Mutating a minibinder against a Planococcus phage tail assembly chaperone

The binder covered a largely helical surface of phage tail assembly chaperone G from Planococcus. Hydrophobic and polar side chains lay side by side along the target's helices, and a short acidic loop bordered one edge.

Target sequence: MRKLVIRIYTEGKIKKFTAPRFVSWDTFNKTMVMQKEFDSDAPNEVVLPKCYPLVCSIFGHQFTVEQLEQGYDIKEILIKTSEALNYVISTADLSNRGEVVPFEGRRKRSSKTYINRG

Starting binder, a three-helix protein of 83 residues: MSLEEKKEELRRKFEEKVEKARRMGVSEEELEELRRLLEEDLARAKSIGEAEILYMFKTNNVLLLIRAARADEAAEEARAAAQ

The two are predicted to dock like this:
Amino acid sequence: MRKLVIRIYTEGKIKKFTAPRFVSWDTFNKTMVMQKEFDSDAPNEVVLPKCYPLVCSIFGHQFTVEQLEQGYDIKEILIKTSEALNYVISTADLSNRGEVVPFEGRRKRSSKTYINRG
Amino acid sequence: MSLEEKKEELRRKFEEKVEKARRMGVSEEELEELRRLLEEDLARAKSIGEAEILYMFKTNNVLLLIRAARADEAAEEARAAAQ
């Protein structure tokens, strides 16, 4: 099973957080909304700020939006957001009702790997 | 609709996203790799729901590449304006 991890500089050091393995209805809805935002014609100035509350929600609010804004590299937020979207979708198990899907893309390979393999 | 008809629909939708990404400056190499990966996933999909999930994963990757390309364009414009 894949883990979603983020490292944030806060309180003078790097802290590591791991996303919970369950997905709330609220988090799932926010994920679907963000997916549509990424697909829209809205400029990045509108879309980028919306990444932060979504990431906080997916990580179970273990850190605040302010902590993420201040302690995470702005160049990495789009990649992390995309990784988080895929995490929510893969964790929700909506298509298989508890069945393990044979899916080669689920071997040990992060969402960043898919994004960065271009 | 049959599973194979759904897969063909998803391929068509994916190509629309690829065309958008190409217009936004995403490299053909990246788009061809994602296309190849999608075909591998769809070949293994055993249900319409599974095919839709796999399509969403690949579409999210295309959307990320579009957003990254727009960020690069904005940074280039800012550098040009500062000169």

All structures and binding effects here were computed, so they are plausible estimates rather than measurements.

The binder's third helix lay across this surface, while its first helix reached the target's D39. Each new design was made from the best one so far, called the working design.

The first design combined E28P, I53R and L64Y. E28, in the second helix, had no lasting contact with the target; in the third helix, I53 rested on target I89, and L64 on L78, I79 and S82. Predicted binding was stronger, and this became the working design. The binder shifted, R53 formed a salt bridge with target D93, and Y64 kept the leucine's partners, while P28 stayed out of the interface. The charge pair or the broader ring may have helped, but neither was tested alone.

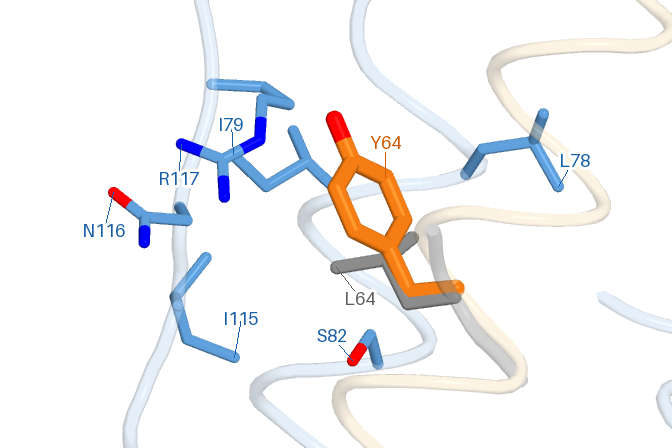
L64Y beside target L78, I79 and S82, with the old side chain in gray, the new one in orange and target residues in blue. In every panel, a dashed line is a polar contact in that particular model; the description keeps to bonds found in a majority of the models.

Next came K20M with E30D. K20, in the first helix, held target D39 by a salt bridge and a hydrogen bond to its backbone; E30, in the second, had no regular partner. The pair came out far behind in the prediction. The binder could not be placed reliably, so there were no new contacts to read, but losing a positive charge beside the acidic loop is the likelier cause.

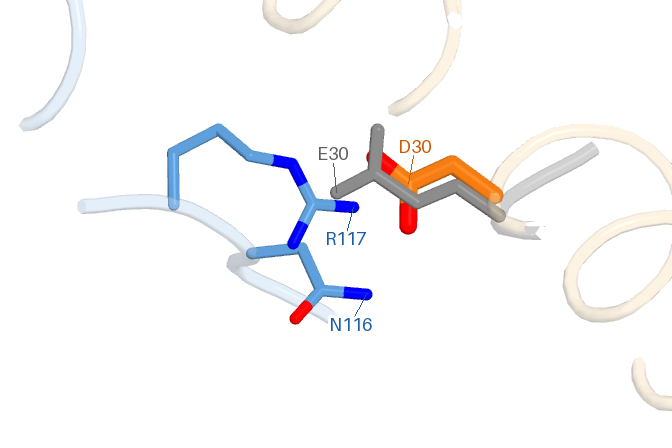
E30D, with target N116 and R117.

K20R and R67Y changed that same lysine together with an arginine of the third helix. R67 lay against target F38, V47 and L78 and hydrogen-bonded to N44 and the backbone of E37, F38, S40 and A42. Predicted binding was much weaker, again without a trustworthy placement. Since K20R preserved the charge, suspicion falls on the tyrosine, which cannot reproduce arginine's fan of hydrogen bonds.

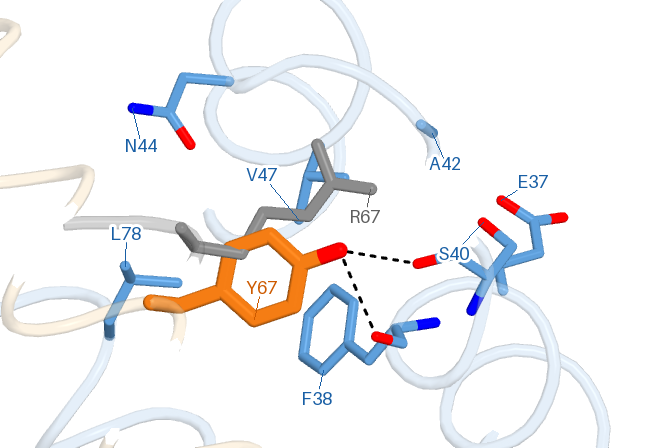
R67Y among target E37, F38, S40, A42, N44, V47 and L78.

L37I, in the second helix, and K46L, in the following loop, replaced residues that made no persistent target contact. They were predicted to be tolerated, with no real gain, and were not kept. The binder moved somewhat, but neither new side chain engaged the target, which probably explains the indifference.

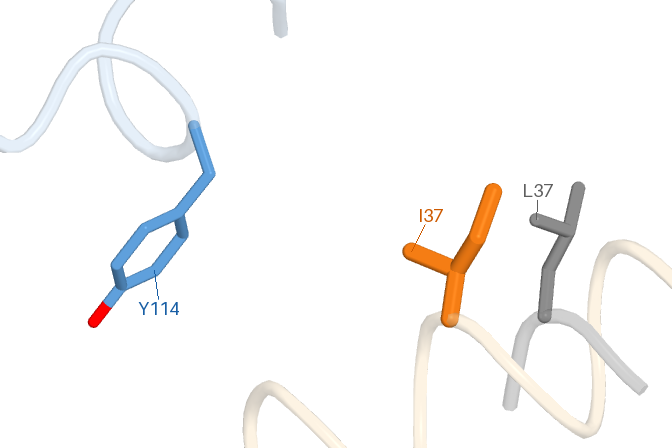
L37I, with target Y114.

F57M exchanged a third-helix ring that sat on target N86, I89 and S90. This design was predicted to bind far more tightly and became the working design. M57 touched the same residues and added a hydrogen bond involving the backbone with N86, while the binder shifted and its R53 let go of target D93. A flexible methionine may have let the helix settle better than the rigid ring allowed.

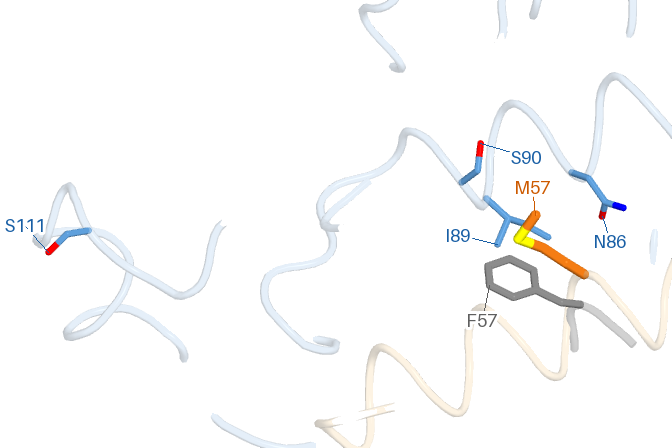
F57M beside target N86, I89 and S90.

R53H replaced the arginine, which now leaned only on target I89. The mutation was expected to hurt badly, and no dependable binding position emerged. Histidine is shorter and mostly neutral, so reach or charge near target D93 may have mattered, although that modest contact hardly explains so large a loss.

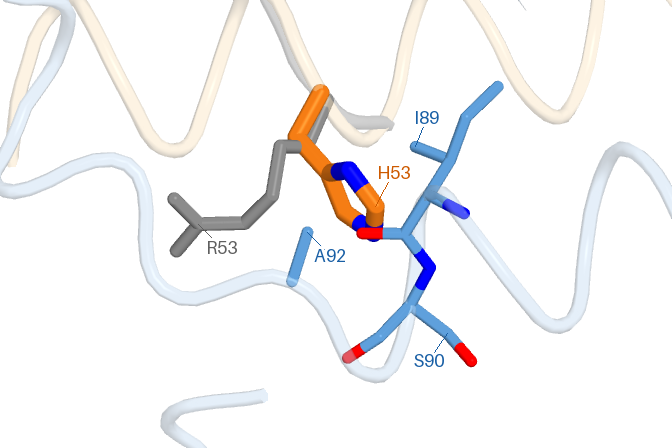
R53H, with target I89, S90 and A92.

R67H altered only the arginine that bonded to the backbone of the target's loop. It came out well behind in the prediction. The binder took up a different position, with H67 touching just target L78. Histidine presumably lacked the length and the hydrogen-bond donors to hold the loop.

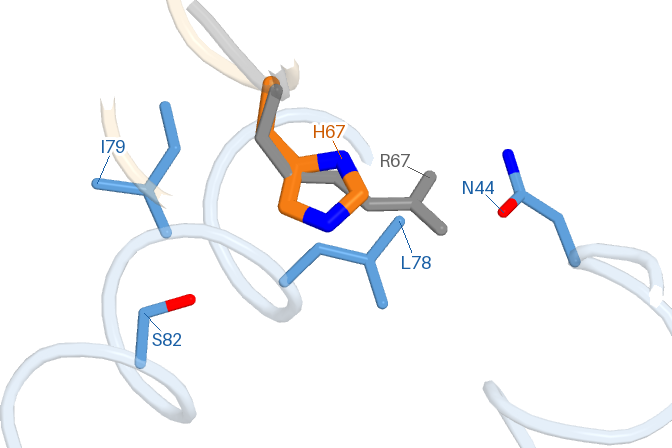
R67H, with target N44, L78, I79 and S82.

M56K and L63I both lay in the third helix, where M56 contacted target M32 and I89, and L63 contacted F38 and D39. Together they were predicted to be very damaging. K56 kept I89 but traded M32 for Q35, I63 retained the leucine's partners, and binder K20 swung from target D39 to D41. A charge in a hydrophobic spot could be responsible, as could a beta-branched side chain fitting poorly in the helix.

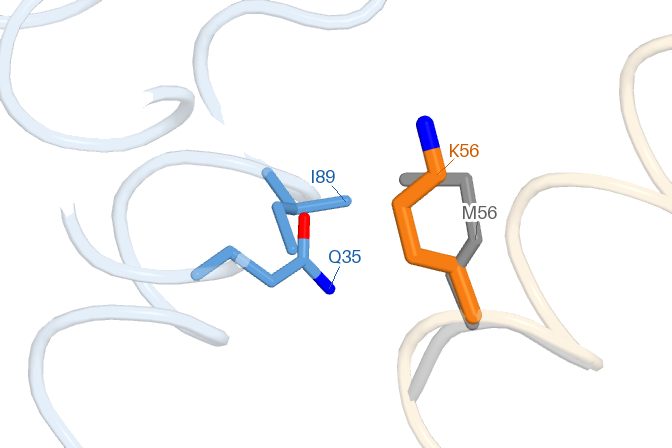
M56K beside target Q35 and I89.

Another design carried K17E, Y64V and R70L. K17, in the first helix, was salt-bridged to target D39; Y64 covered target L78, I79 and S82; and R70, in the third helix, hydrogen-bonded to the backbone of target D41 and A42. Predicted binding fell sharply, and the binder's placement was uncertain. Charge repulsion, thinner packing and lost hydrogen bonds are all plausible causes, and this design could not separate them.

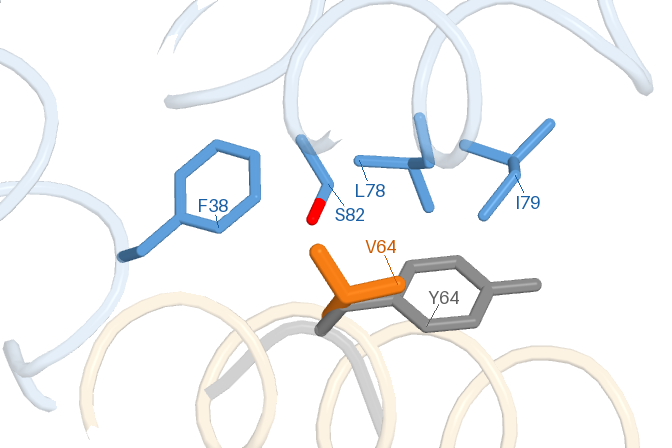
Y64V, with target F38, L78, I79 and S82.

R67A cut the loop-binding arginine back to a methyl group. The design was predicted to bind much more weakly. The binder sat differently, with A67 against target F38 and I79 and the arginine's hydrogen bonds gone. Taken with R67H, this suggests that the arginine fixed the binder's position on the target.

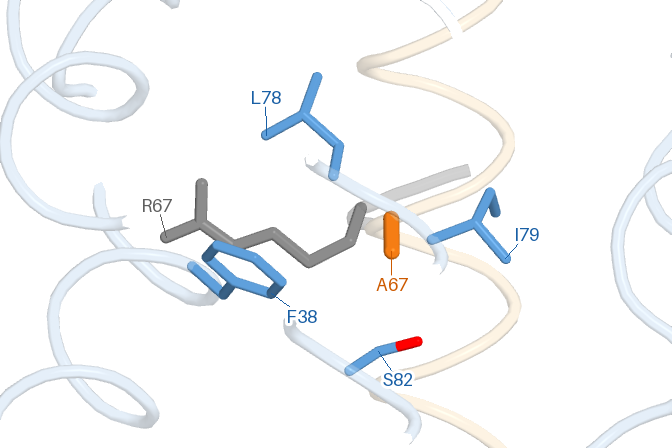
R67A, with target F38, L78, I79 and S82.

Y64W enlarged the ring lying on target L78, I79 and S82. In the prediction it finished far behind the working design. W64 kept those neighbours and also reached target Y114, and the binder shifted. The contacts offer no clear explanation, though the indole may have been too bulky for the helix to seat well.

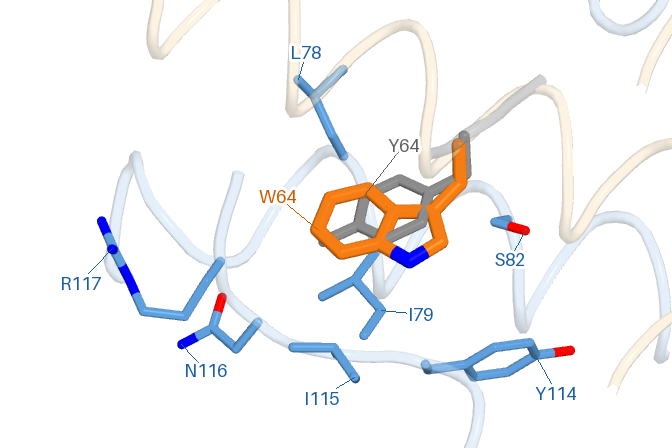
Y64W, with target L78, I79, S82 and Y114.

K6E, S47E and R70K came together. K6, in the first helix, and S47, in a loop, had no stable target partners, whereas R70 bonded to the backbone of target D41 and A42. Predicted binding was essentially unchanged, and the working design stood. The glutamates stayed out of the interface and K70 only grazed the target's loop, so the R70 hydrogen bonds appear to have been dispensable, at least with the charge retained.

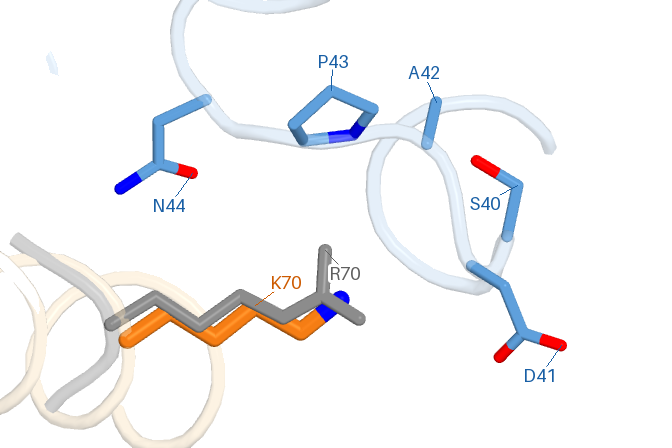
R70K beside target S40, D41, A42, P43 and N44.

N61E and L63A changed the middle of the third helix, where N61 hydrogen-bonded to target N86 and L63 lay on target F38 and D39. This pair came out ahead in the prediction and was carried forward. E61 merely brushed S82 and N86, and A63 kept only F38. As the binder shifted, however, M56 reached target Q35, N60 gained a backbone hydrogen bond with target S82, and K20 moved from target D39 to D41. The smaller alanine may have allowed a closer fit, but the credit cannot be divided between the mutations.

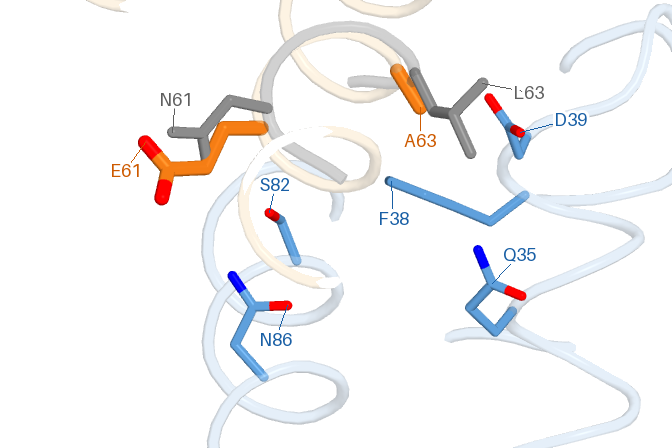
L63A and N61E, with target Q35, F38, D39, S82 and N86.

A68V added bulk to a third-helix alanine touching target K75. It was expected neither to help nor to hurt, and was not adopted. V68 still touched K75, while binder D72 lost its packing there and binder R70 gained a hydrogen bond to the backbone of target D41. These small changes may have offset one another.

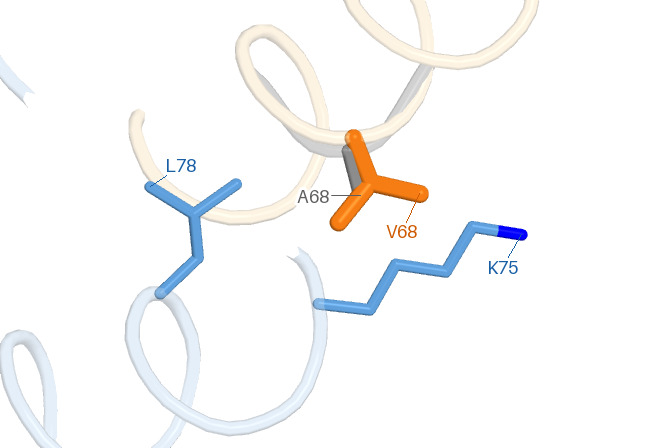
A68V beside target K75 and L78.

N60F replaced a third-helix asparagine that hydrogen-bonded to target Q35 and N86 and lay against Q35 and L85. The mutation was predicted to be severely damaging. F60 touched Q35, L85, N86 and I89, but the side-chain hydrogen bonds vanished, and binder M56 lost target M32 while M57 lost its hydrogen bond with N86. Extra hydrophobic contact apparently could not make up for leaving the target's amides without their partner.

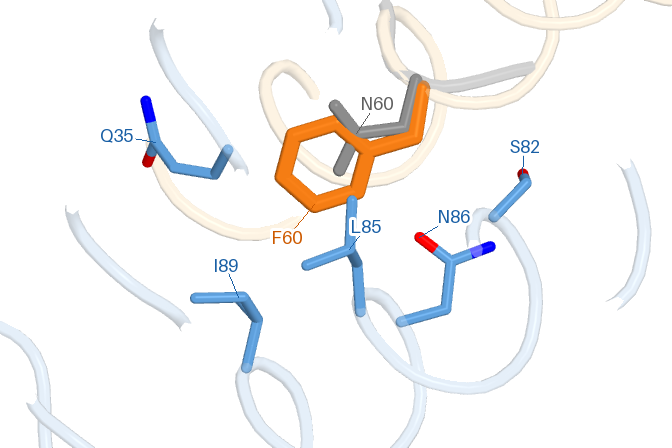
N60F among target Q35, S82, L85, N86 and I89.

K46R swapped one basic residue for another at a loop position with no sustained target contact. It came out level in the prediction and was left aside. R46 found no partner either, consistent with a position outside the interface.

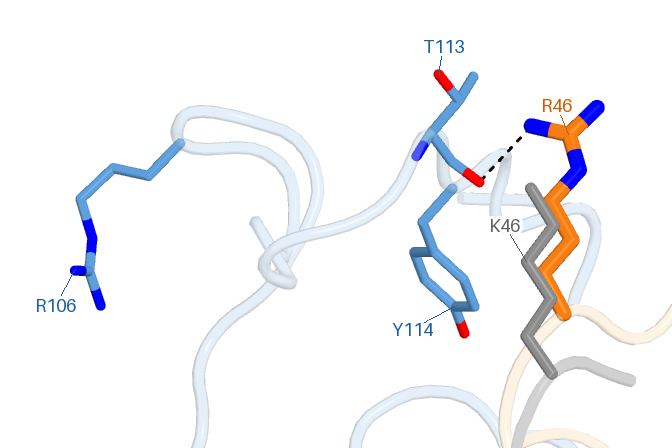
K46R, with target R106, T113 and Y114.

E50R, R67T and R70Y were spread along the third helix. E50 had no regular partner, R67 gripped the target's loop, and R70 by now only skimmed it. Predicted binding was far weaker. The binder adopted another arrangement, in which R50 made salt bridges with target D39 and D41 while T67 and Y70 had no lasting contacts. Given the single substitutions at position 67, losing that arginine was probably the main cause.

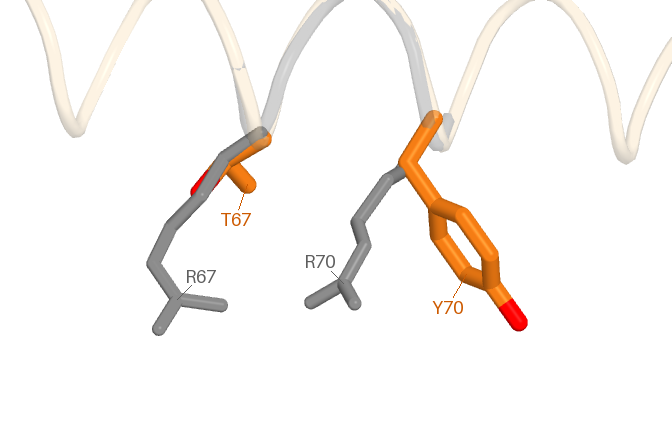
R67T and R70Y, with no target residue near enough to be drawn.

The best design overall was therefore the one carrying E28P, I53R, F57M, N61E, L63A and L64Y, which was predicted to bind far more tightly than the starting binder.

Its sequence: MSLEEKKEELRRKFEEKVEKARRMGVSPEELEELRRLLEEDLARAKSIGEAERLYMMKTNEVAYLIRAARADEAAEEARAAAQ

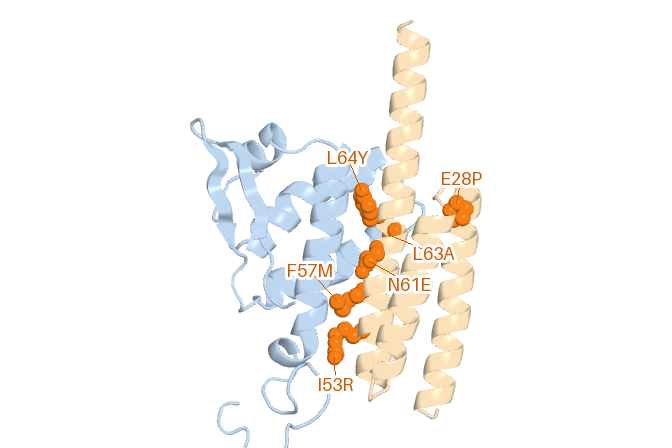
The whole final complex, with the target in pale blue, the binder in pale orange and side chains that differ from the start as orange spheres.

Against this target, the predictions favor a helix with both polar anchors and well-sized hydrophobic side chains. They favor arginine at binder position 67, lying on target F38, V47 and L78 while bonding to the loop backbone, and asparagine at 60 to pair with target Q35 and N86. Methionines suit 56 and 57 around target I89, with 57 preferring methionine to phenylalanine. Tyrosine suits 64 over target L78 and I79, and alanine at 63 did well in company with glutamate at 61. At the edges, the best design kept binder K17, K20 and R53 opposite target D39, D41 and D93.

The predictions argue against replacing binder R67, and against phenylalanine at 60, tryptophan at 64 or histidine at 53. They also caution against a charge at 56 or losing the positive charge at 17 or 20, though those changes were seen only in combination. The mutations tried at 6, 37, 46, 47 and 68, and lysine at 70, made little predicted difference.